# Side-chain swaps in a nanobody directed at ribonuclease VapC

The surface covered by the binder was a largely helical patch of the bacterial ribonuclease VapC. It combined exposed isoleucine, leucine and alanine side chains with a pair of adjacent asparagines, a short loop and positively charged arginines. The binder was a nanobody (VHH) of 121 residues.

Target sequence: MTYLLDSNVCIRLINNSSLVVTNRLASLQPEDIVISTITLLELYYGAYRSIQLERNLAILQRFFSQFNIIHLDSAAAVIAGRLRAELAASGTPIGPYDVQIAAIAMANNLILVTHNTREFGRVNGLQIEDWEEES

Starting nanobody: QVQLQESGGGLVQPGGSLRLSCAASGGTLSSGIMSWVRQAPGEGREWVSSITGGSGLTFYADSVKGRFTIARDNVKNTLYLLMDSLKSDDTAVYYCAKHGFLDDDWDNWHWGQGTQVTVSS

A model of the two together, with the target as the first chain:
């Protein structure tokens, strides 16, 4: 099984602020974990707007070097377009970055690890785990 | 909430060494980021060094790199700053703090009371 981590899960791992999340990661192999370039975008945005830029860049570089990075390719982009249209038609839109993360997970048969289950739960066919609930 | 208490400051001559300690209670040093921040008279706060909770990665400001060492002892729940080759412009109140990754709001940080380091010139 391969897991895609969202940005907040990555922050909890960097902070070691959730024992449940840390222990779940420790039970997995590095190849079982992927991080999308959308998460890279979000966390590097945080670092570049931060006062402690060089420290935060170094932390992210060390953190991301542990995992495989997955991209929004054309197959995922097709799924993202469909998801956006479906969610708009049903009156339950989610954020544009969240649509892309969901599409990457669906295109690659990944389980999305997120605590934002209310928004991502709106996406039909998306496999979700919340590691911050009892599992 | 974590409570932090610094100690080990004092008066030292240029080129000298000091070890600062930061004892923690009511919380752990193994989560979040632990930092040393200093404030010279009439100046703003200046970040000095950090150590990450779980992984123990260490980071230093350019002004102290090669001279200062941050360390953590989880058994004693104590953070250290080993300062070598001290210079007069290292004179400041040194604070330890606990905070989250990407949290730049000083008001969200958990601060100690500070310890004075004076390097006589």
């Amino acid at each position: 099984m391969t897991y895609l981590l969202d940005s907040n899960v990555c922050i909890r791992l960097i902070n070691n602020s959730s024992l449940v999340v840390t222990n779940r990661l420790a039970s997995l192999q590095p190849e079982d974990i992927v991080i999308s370039t959308i998460t890279l975008l979000e966390l590097y945005y945080g670092a570049y707007r931060s006062i402690q830029l060089e420290r935060n860049l170094a932390i992210l570089q060390r953190f991301f070097s542990q995992f495989n990075i997955i991209h929004l390719d054309s197959a995922a982009a097709v799924i993202a377009g469909r998801l956006r249209a479906e969610l708009a038609a049903s009156g339950t839109p989610i954020g544009p970055y969240d649509v892309q993360i969901a599409a990457i997970a669906m295109a690659n048969n990944l389980i999305l690890v997120t605590h934002n289950t209310r928004e991502f739960g709106r996406v039909n066919g998306l496999q979700i785990e919340d590691w911050e609930e009892e599992s | 909430q974590v409570q932090l208490q610094e100690s080990g400051g004092g008066l030292v001559q240029p080129g000298g060494s000091l070890r600062l300690s930061c004892a923690a209670s009511g919380g752990t040093l193994s989560s979040g980021i632990m930092s040393w921040v200093r404030q010279a008279p009439g100046e703003g706060r200046e970040w000095v060094s950090s150590i990450t909770g779980g992984s123990g990665l260490t980071f230093y400001a350019d002004s102290v790199k090669g001279r200062f060492t941050i360390a953590r002892d989880n058994v004693k729940n104590t953070l250290y700053l080993l300062m070598d080759s001290l210079k007069s412009d290292d004179t400041a109140v040194y604070y330890c703090a606990k905070h989250g990754f990407l949290d730049d709001d000083w008001d969200n940080w958990h601060w100690g009371q500070g310890t004075q380091v004076t390097v006589s010139s």

All structures and binding effects described here, however plausible, were computed rather than measured. Residues are numbered sequentially along each chain, not by an antibody convention. Each variant was built on and compared with the current lead, initially the starting nanobody.

## 1. Positions 59, 100 and 101

With phenylalanine 59 to leucine, glycine 100 to histidine and phenylalanine 101 to methionine in place, the target was predicted to be engaged far worse than by the current lead. Binder Phe59 in CDR2 had rested against target Arg55, Ala58 and Ile59. In CDR3, Gly100 had grazed target Asn15, and Phe101 had nestled among target Ile14, Asn56, Ile59 and Leu60. The variant could not be placed reliably, and no single swap could be blamed.

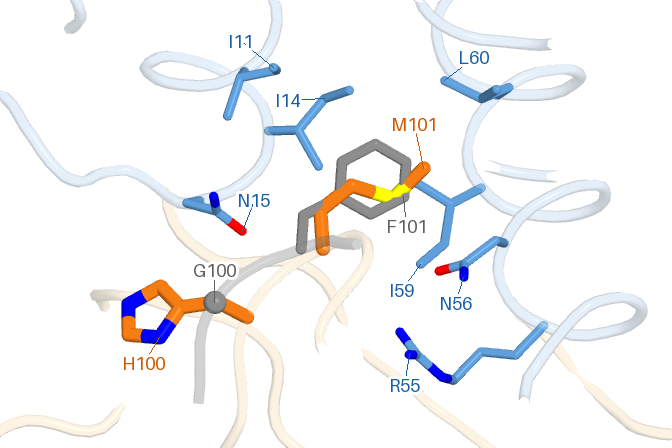
Phenylalanine 101 to methionine and glycine 100 to histidine, with old side chains in gray, new ones in orange, and target residues including Ile14, Asn15 and Ile59 in blue. Throughout, dashed lines are the polar contacts of just the one model drawn; some don't hold up in repeat predictions, and the text doesn't count them.

## 2. Position 50

In the serine 50 to phenylalanine variant, the modelled interaction was weakened. The CDR2 serine had lightly touched target Arg55, and the variant had no dependable bound structure. An aromatic ring may have been too bulky beside the arginine.

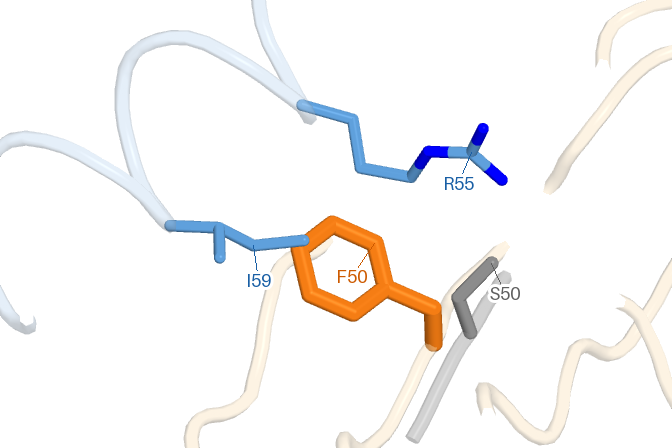
Serine 50 to phenylalanine, beside target Arg55 and Ile59.

## 3. Position 33

When isoleucine 33 to asparagine was introduced into CDR1, predicted affinity fell sharply. The isoleucine had only brushed target Asn15 and Ile59, yet the binder's placement became uncertain without it. Such faint contacts did not explain the size of the loss.

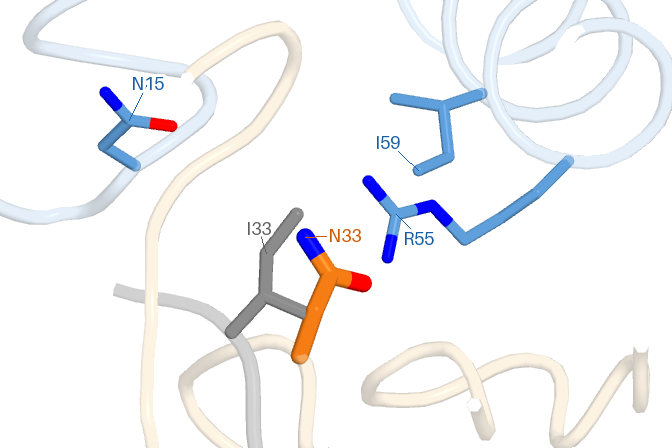
Isoleucine 33 to asparagine, near target Asn15, Arg55 and Ile59.

## 4. Position 55

With serine 55 to aspartate in place, the target was predicted to be engaged far better than by the current lead. The CDR2 serine had made no consistent contact, whereas the aspartate just reached target Arg62. Elsewhere, framework Trp47 lost its packing against target Arg55. Attraction between the carboxylate and the positive Arg62, which does not require tight contact, was a likely source of the gain. The swap was carried forward.

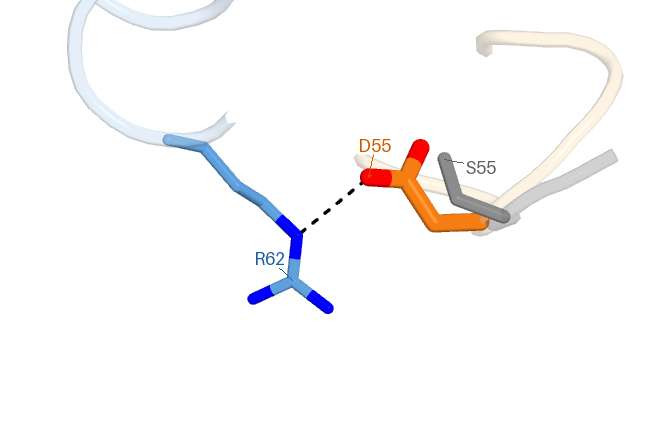
Serine 55 to aspartate, with target Arg62.

## 5. Positions 33, 50 and 59

In the variant combining isoleucine 33 to glutamate, serine 50 to glutamine and phenylalanine 59 to valine, the computed interaction was greatly weakened. All three original residues had met target Arg55: Ile33 marginally, Ser50 through a hydrogen bond and Phe59 through packing. No trustworthy complex emerged. The fit around that arginine may have been disrupted, but the individual effects were inseparable.

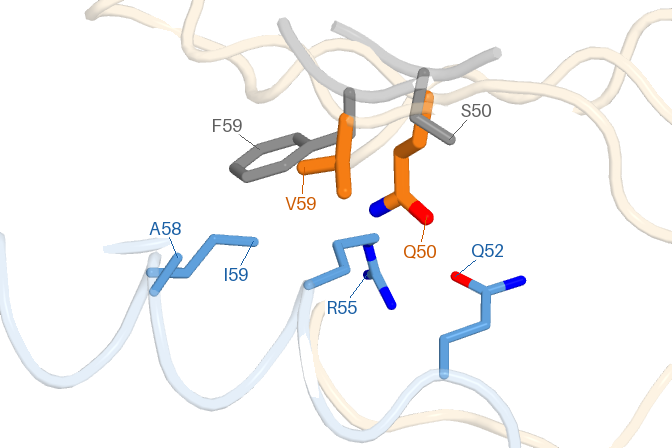
Phenylalanine 59 to valine and serine 50 to glutamine, near target Arg55, Ala58 and Ile59.

## 6. Position 33

When isoleucine 33 to lysine was put into the binder, expected affinity dropped steeply. Ile33 had lain at the fringe of target Arg55 and Ile59, and the variant had no well-defined binding mode. Repulsion from the arginine was possible, but neutral asparagine had also fared badly, pointing to loss of the isoleucine itself.

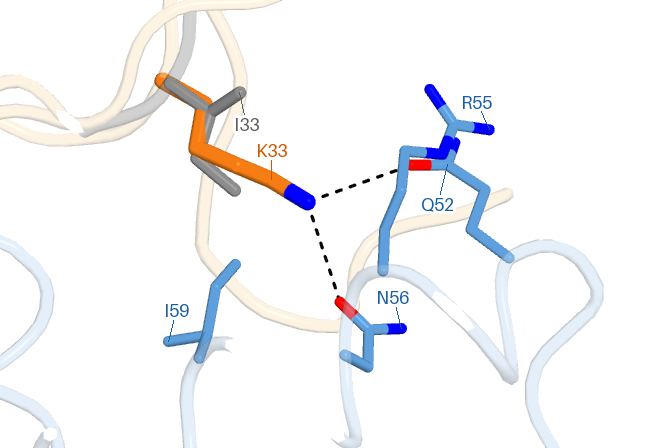
Isoleucine 33 to lysine, near target Arg55, Asn56 and Ile59.

## 7. Position 35

With serine 35 to valine in place, modelled engagement was worse than for the current lead. Both side chains made only glancing contact with target Arg55. That arginine gained packing from binder Ile33 and a hydrogen bond from binder His99, so the contacts did not account for the decline.

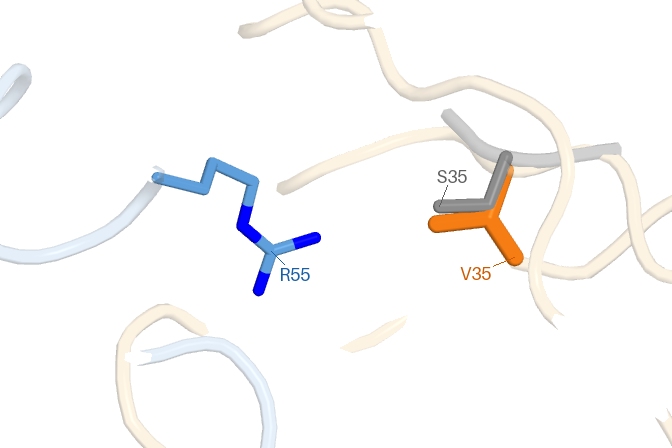
Serine 35 to valine, beside target Arg55.

## 8. Position 102

In the leucine 102 to valine variant, the predicted interaction was much weakened. Either CDR3 side chain lay against target Gly46, Ala47 and Asn56, so no lost partner explained the result. Glycine and alanine leave a shallow recess on a helix, which the shorter valine may have filled less completely.

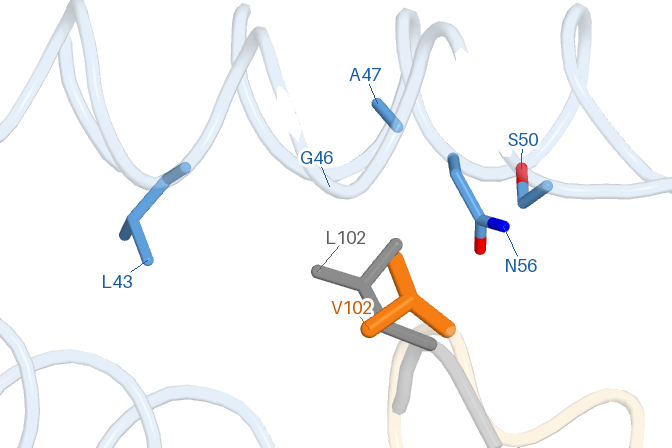
Leucine 102 to valine, with target Gly46, Ala47 and Asn56.

## 9. Position 54

When glycine 54 to isoleucine was introduced into CDR2, predicted affinity rose. The glycine had scarcely reached target Asn16, whereas the isoleucine packed against this loop residue. The added side chain probably buried more surface. This variant became the current lead, retaining Asp55.

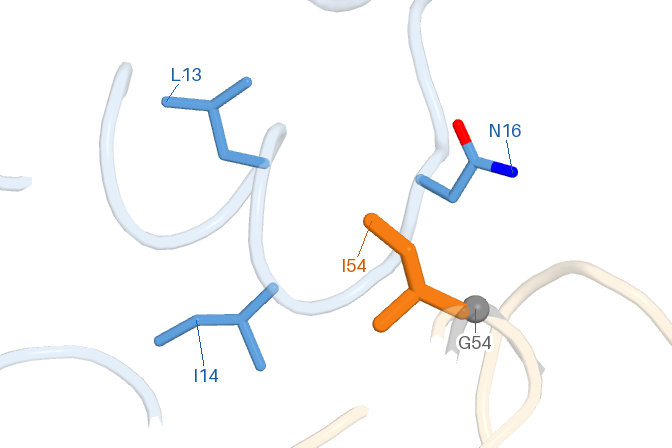
Glycine 54 to isoleucine, near target Leu13, Ile14 and Asn16.

## 10. Position 32

With glycine 32 to tyrosine in place, computed engagement was far poorer than for the current lead. Gly32 in CDR1 had formed a backbone-to-backbone hydrogen bond with target Asn15. The variant could not be positioned with confidence, perhaps because so close an approach left no room for a ring or required glycine's flexibility.

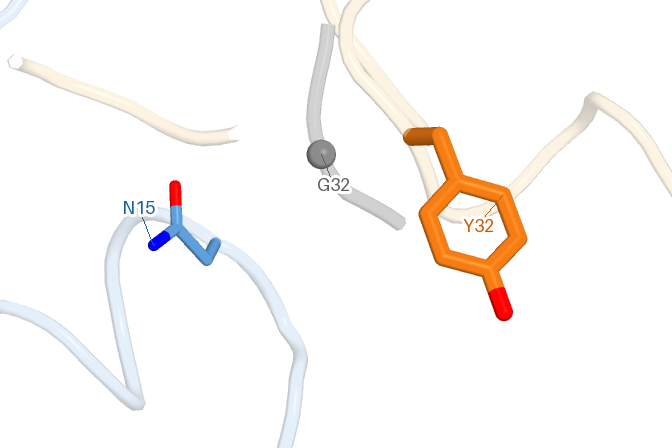
Glycine 32 to tyrosine, beside target Asn15.

## 11. Positions 31, 32 and 52

In the variant carrying serine 31 to asparagine, glycine 32 to tyrosine and threonine 52 to leucine, the modelled interaction was severely weakened. Binder Ser31 had leaned on target Asn16, and binder Thr52 on target Ile59, but the new contacts could not be established. Tyr32 alone had already caused a large loss, so little was learned about the other swaps.

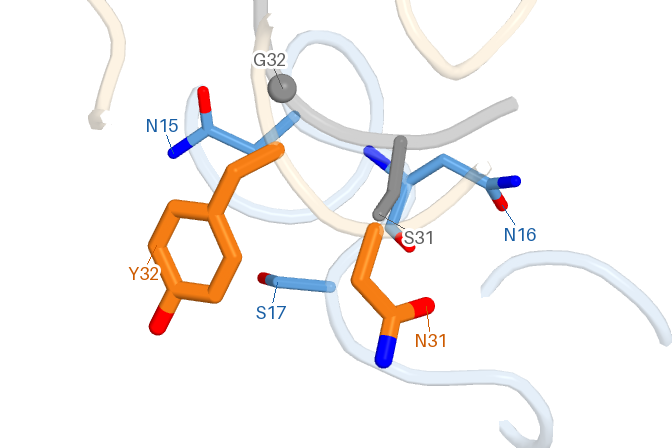
Glycine 32 to tyrosine and serine 31 to asparagine, near target Asn15, Asn16 and Ser17.

## 12. Positions 100, 101 and 102

When glycine 100 to histidine, phenylalanine 101 to tyrosine and leucine 102 to tyrosine were introduced together, predicted affinity fell markedly. This CDR3 segment had fitted against the target's helices, with Phe101 in a mostly nonpolar site. Every swap added bulk and polarity, and no reliable arrangement was found. Crowding was a plausible collective cause.

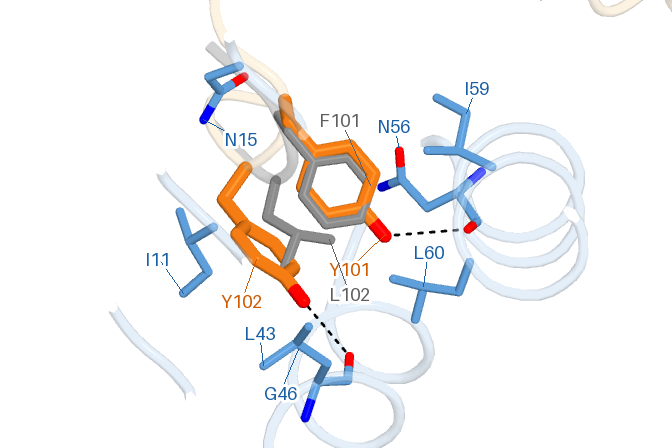
Phenylalanine 101 to tyrosine and leucine 102 to tyrosine, with target Gly46, Asn56, Ile59 and Leu60.

## 13. Position 102

With leucine 102 to glycine in place, the target was predicted to be engaged far worse than by the current lead. The position's packing against target Gly46, Ala47 and Asn56 disappeared, and a new hydrogen bond between binder Asp104 and target Ser50 did not compensate. Together with the valine result, this suggested a need for leucine's reach.

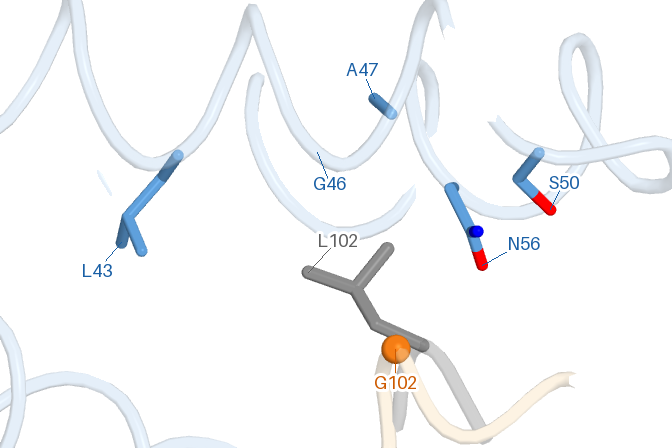
Leucine 102 to glycine, near target Gly46, Ala47, Ser50 and Asn56.

## 14. Position 33

In the isoleucine 33 to valine variant, the computed interaction was greatly weakened. Ile33 had only skimmed target Arg55 and Ile59, yet removing one carbon left the complex ill defined. Nonpolar character alone thus seemed insufficient. Isoleucine's particular shape may have supported the neighbouring binding loops, which would fit every replacement tested here.

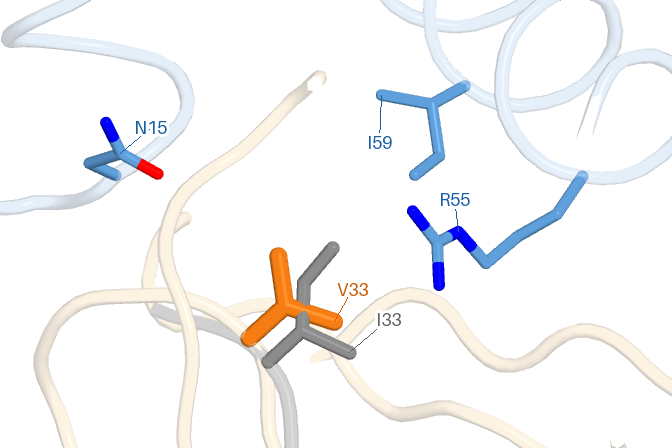
Isoleucine 33 to valine, with target Asn15, Arg55 and Ile59.

## 15. Position 55

When aspartate 55 to glycine was put into the binder, expected affinity fell substantially. In the current lead, Asp55 had formed a salt bridge with target Arg62, which glycine merely grazed. Both uncharged residues examined here, serine and glycine, fared much worse than aspartate, supporting a role for its charge.

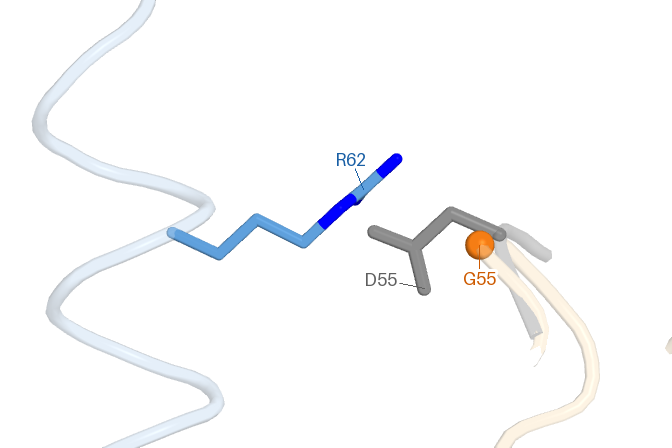
Aspartate 55 to glycine, beside target Arg62.

## 16. Positions 30, 34 and 100

With serine 30 to asparagine, methionine 34 to isoleucine and glycine 100 to serine in place, modelled engagement was better than for the current lead. Binder residue 30 kept its backbone hydrogen bond to target Asn16, residue 34 still lacked persistent target contact, and residue 100 still brushed target Asn15. The contacts did not explain the gain, and no single swap could be credited. All three were carried forward.

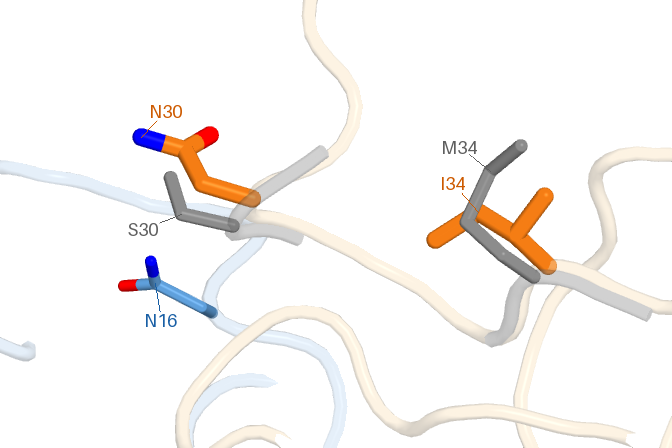
Serine 30 to asparagine and methionine 34 to isoleucine, with target Asn16.

## 17. Position 101

In the phenylalanine 101 to methionine variant, the predicted interaction was much weakened. Methionine retained the backbone hydrogen bond to target Asn15 and the packing against target Ile14, Ile59 and Leu60, but lost that against Asn56. A flexible chain probably filled this site less well than a flat, rigid ring. The swap was discarded.

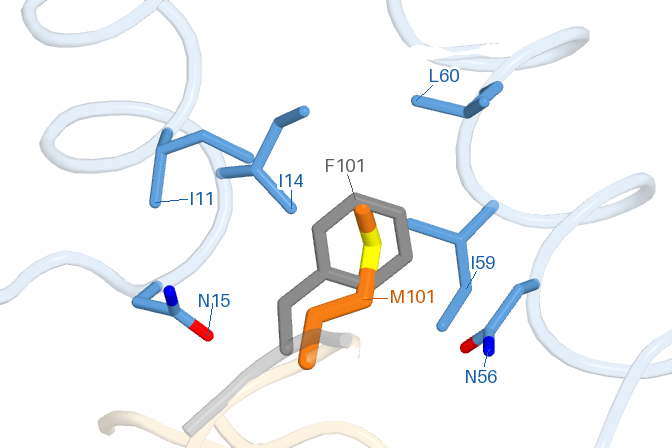
Phenylalanine 101 to methionine, among target Ile14, Asn15, Asn56, Ile59 and Leu60.

## Final design and target preferences

Variant 16 was the best design and was predicted to bind far better than the starting nanobody, with a confidently modelled interface. It had acquired Asn30, Ile34, Ile54, Asp55 and Ser100.

Final nanobody: QVQLQESGGGLVQPGGSLRLSCAASGGTLNSGIISWVRQAPGEGREWVSSITGIDGLTFYADSVKGRFTIARDNVKNTLYLLMDSLKSDDTAVYYCAKHSFLDDDWDNWHWGQGTQVTVSS

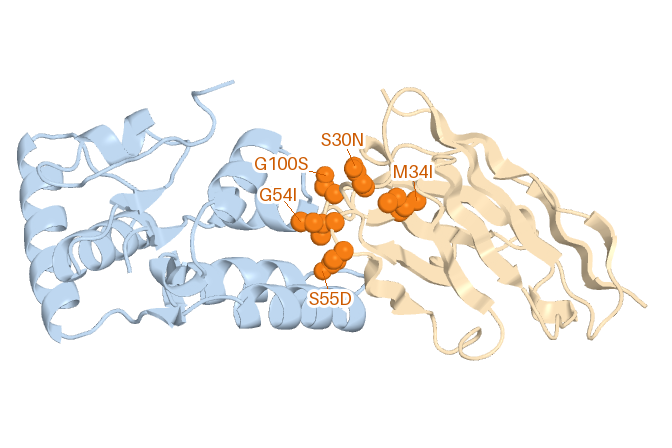
The final complex, with the target in pale blue, the binder in pale orange and side chains differing from the start as orange spheres.

The predictions favored a nonpolar CDR3 core, with Phe101 against target Ile14, Asn56, Ile59 and Leu60, and Leu102 over target Gly46 and Ala47. In CDR1, they favored glycine at 32 for the backbone approach to target Asn15, and specifically isoleucine at 33. In CDR2, they favored a small polar serine at 50 beside target Arg55, a nonpolar side chain at 54 against target Asn16, and a negative charge at 55 near target Arg62, although that salt bridge was not among the final model's main contacts. Binder Trp47, Thr52, Leu57, Phe59 and Asp104 also lined the interface but were never varied alone.

The predictions disfavored aromatic bulk at binder positions 32 and 50, any tested replacement of Ile33, valine at 35, loss of the charge at 55, loss of the ring at 101, and shortening at 102.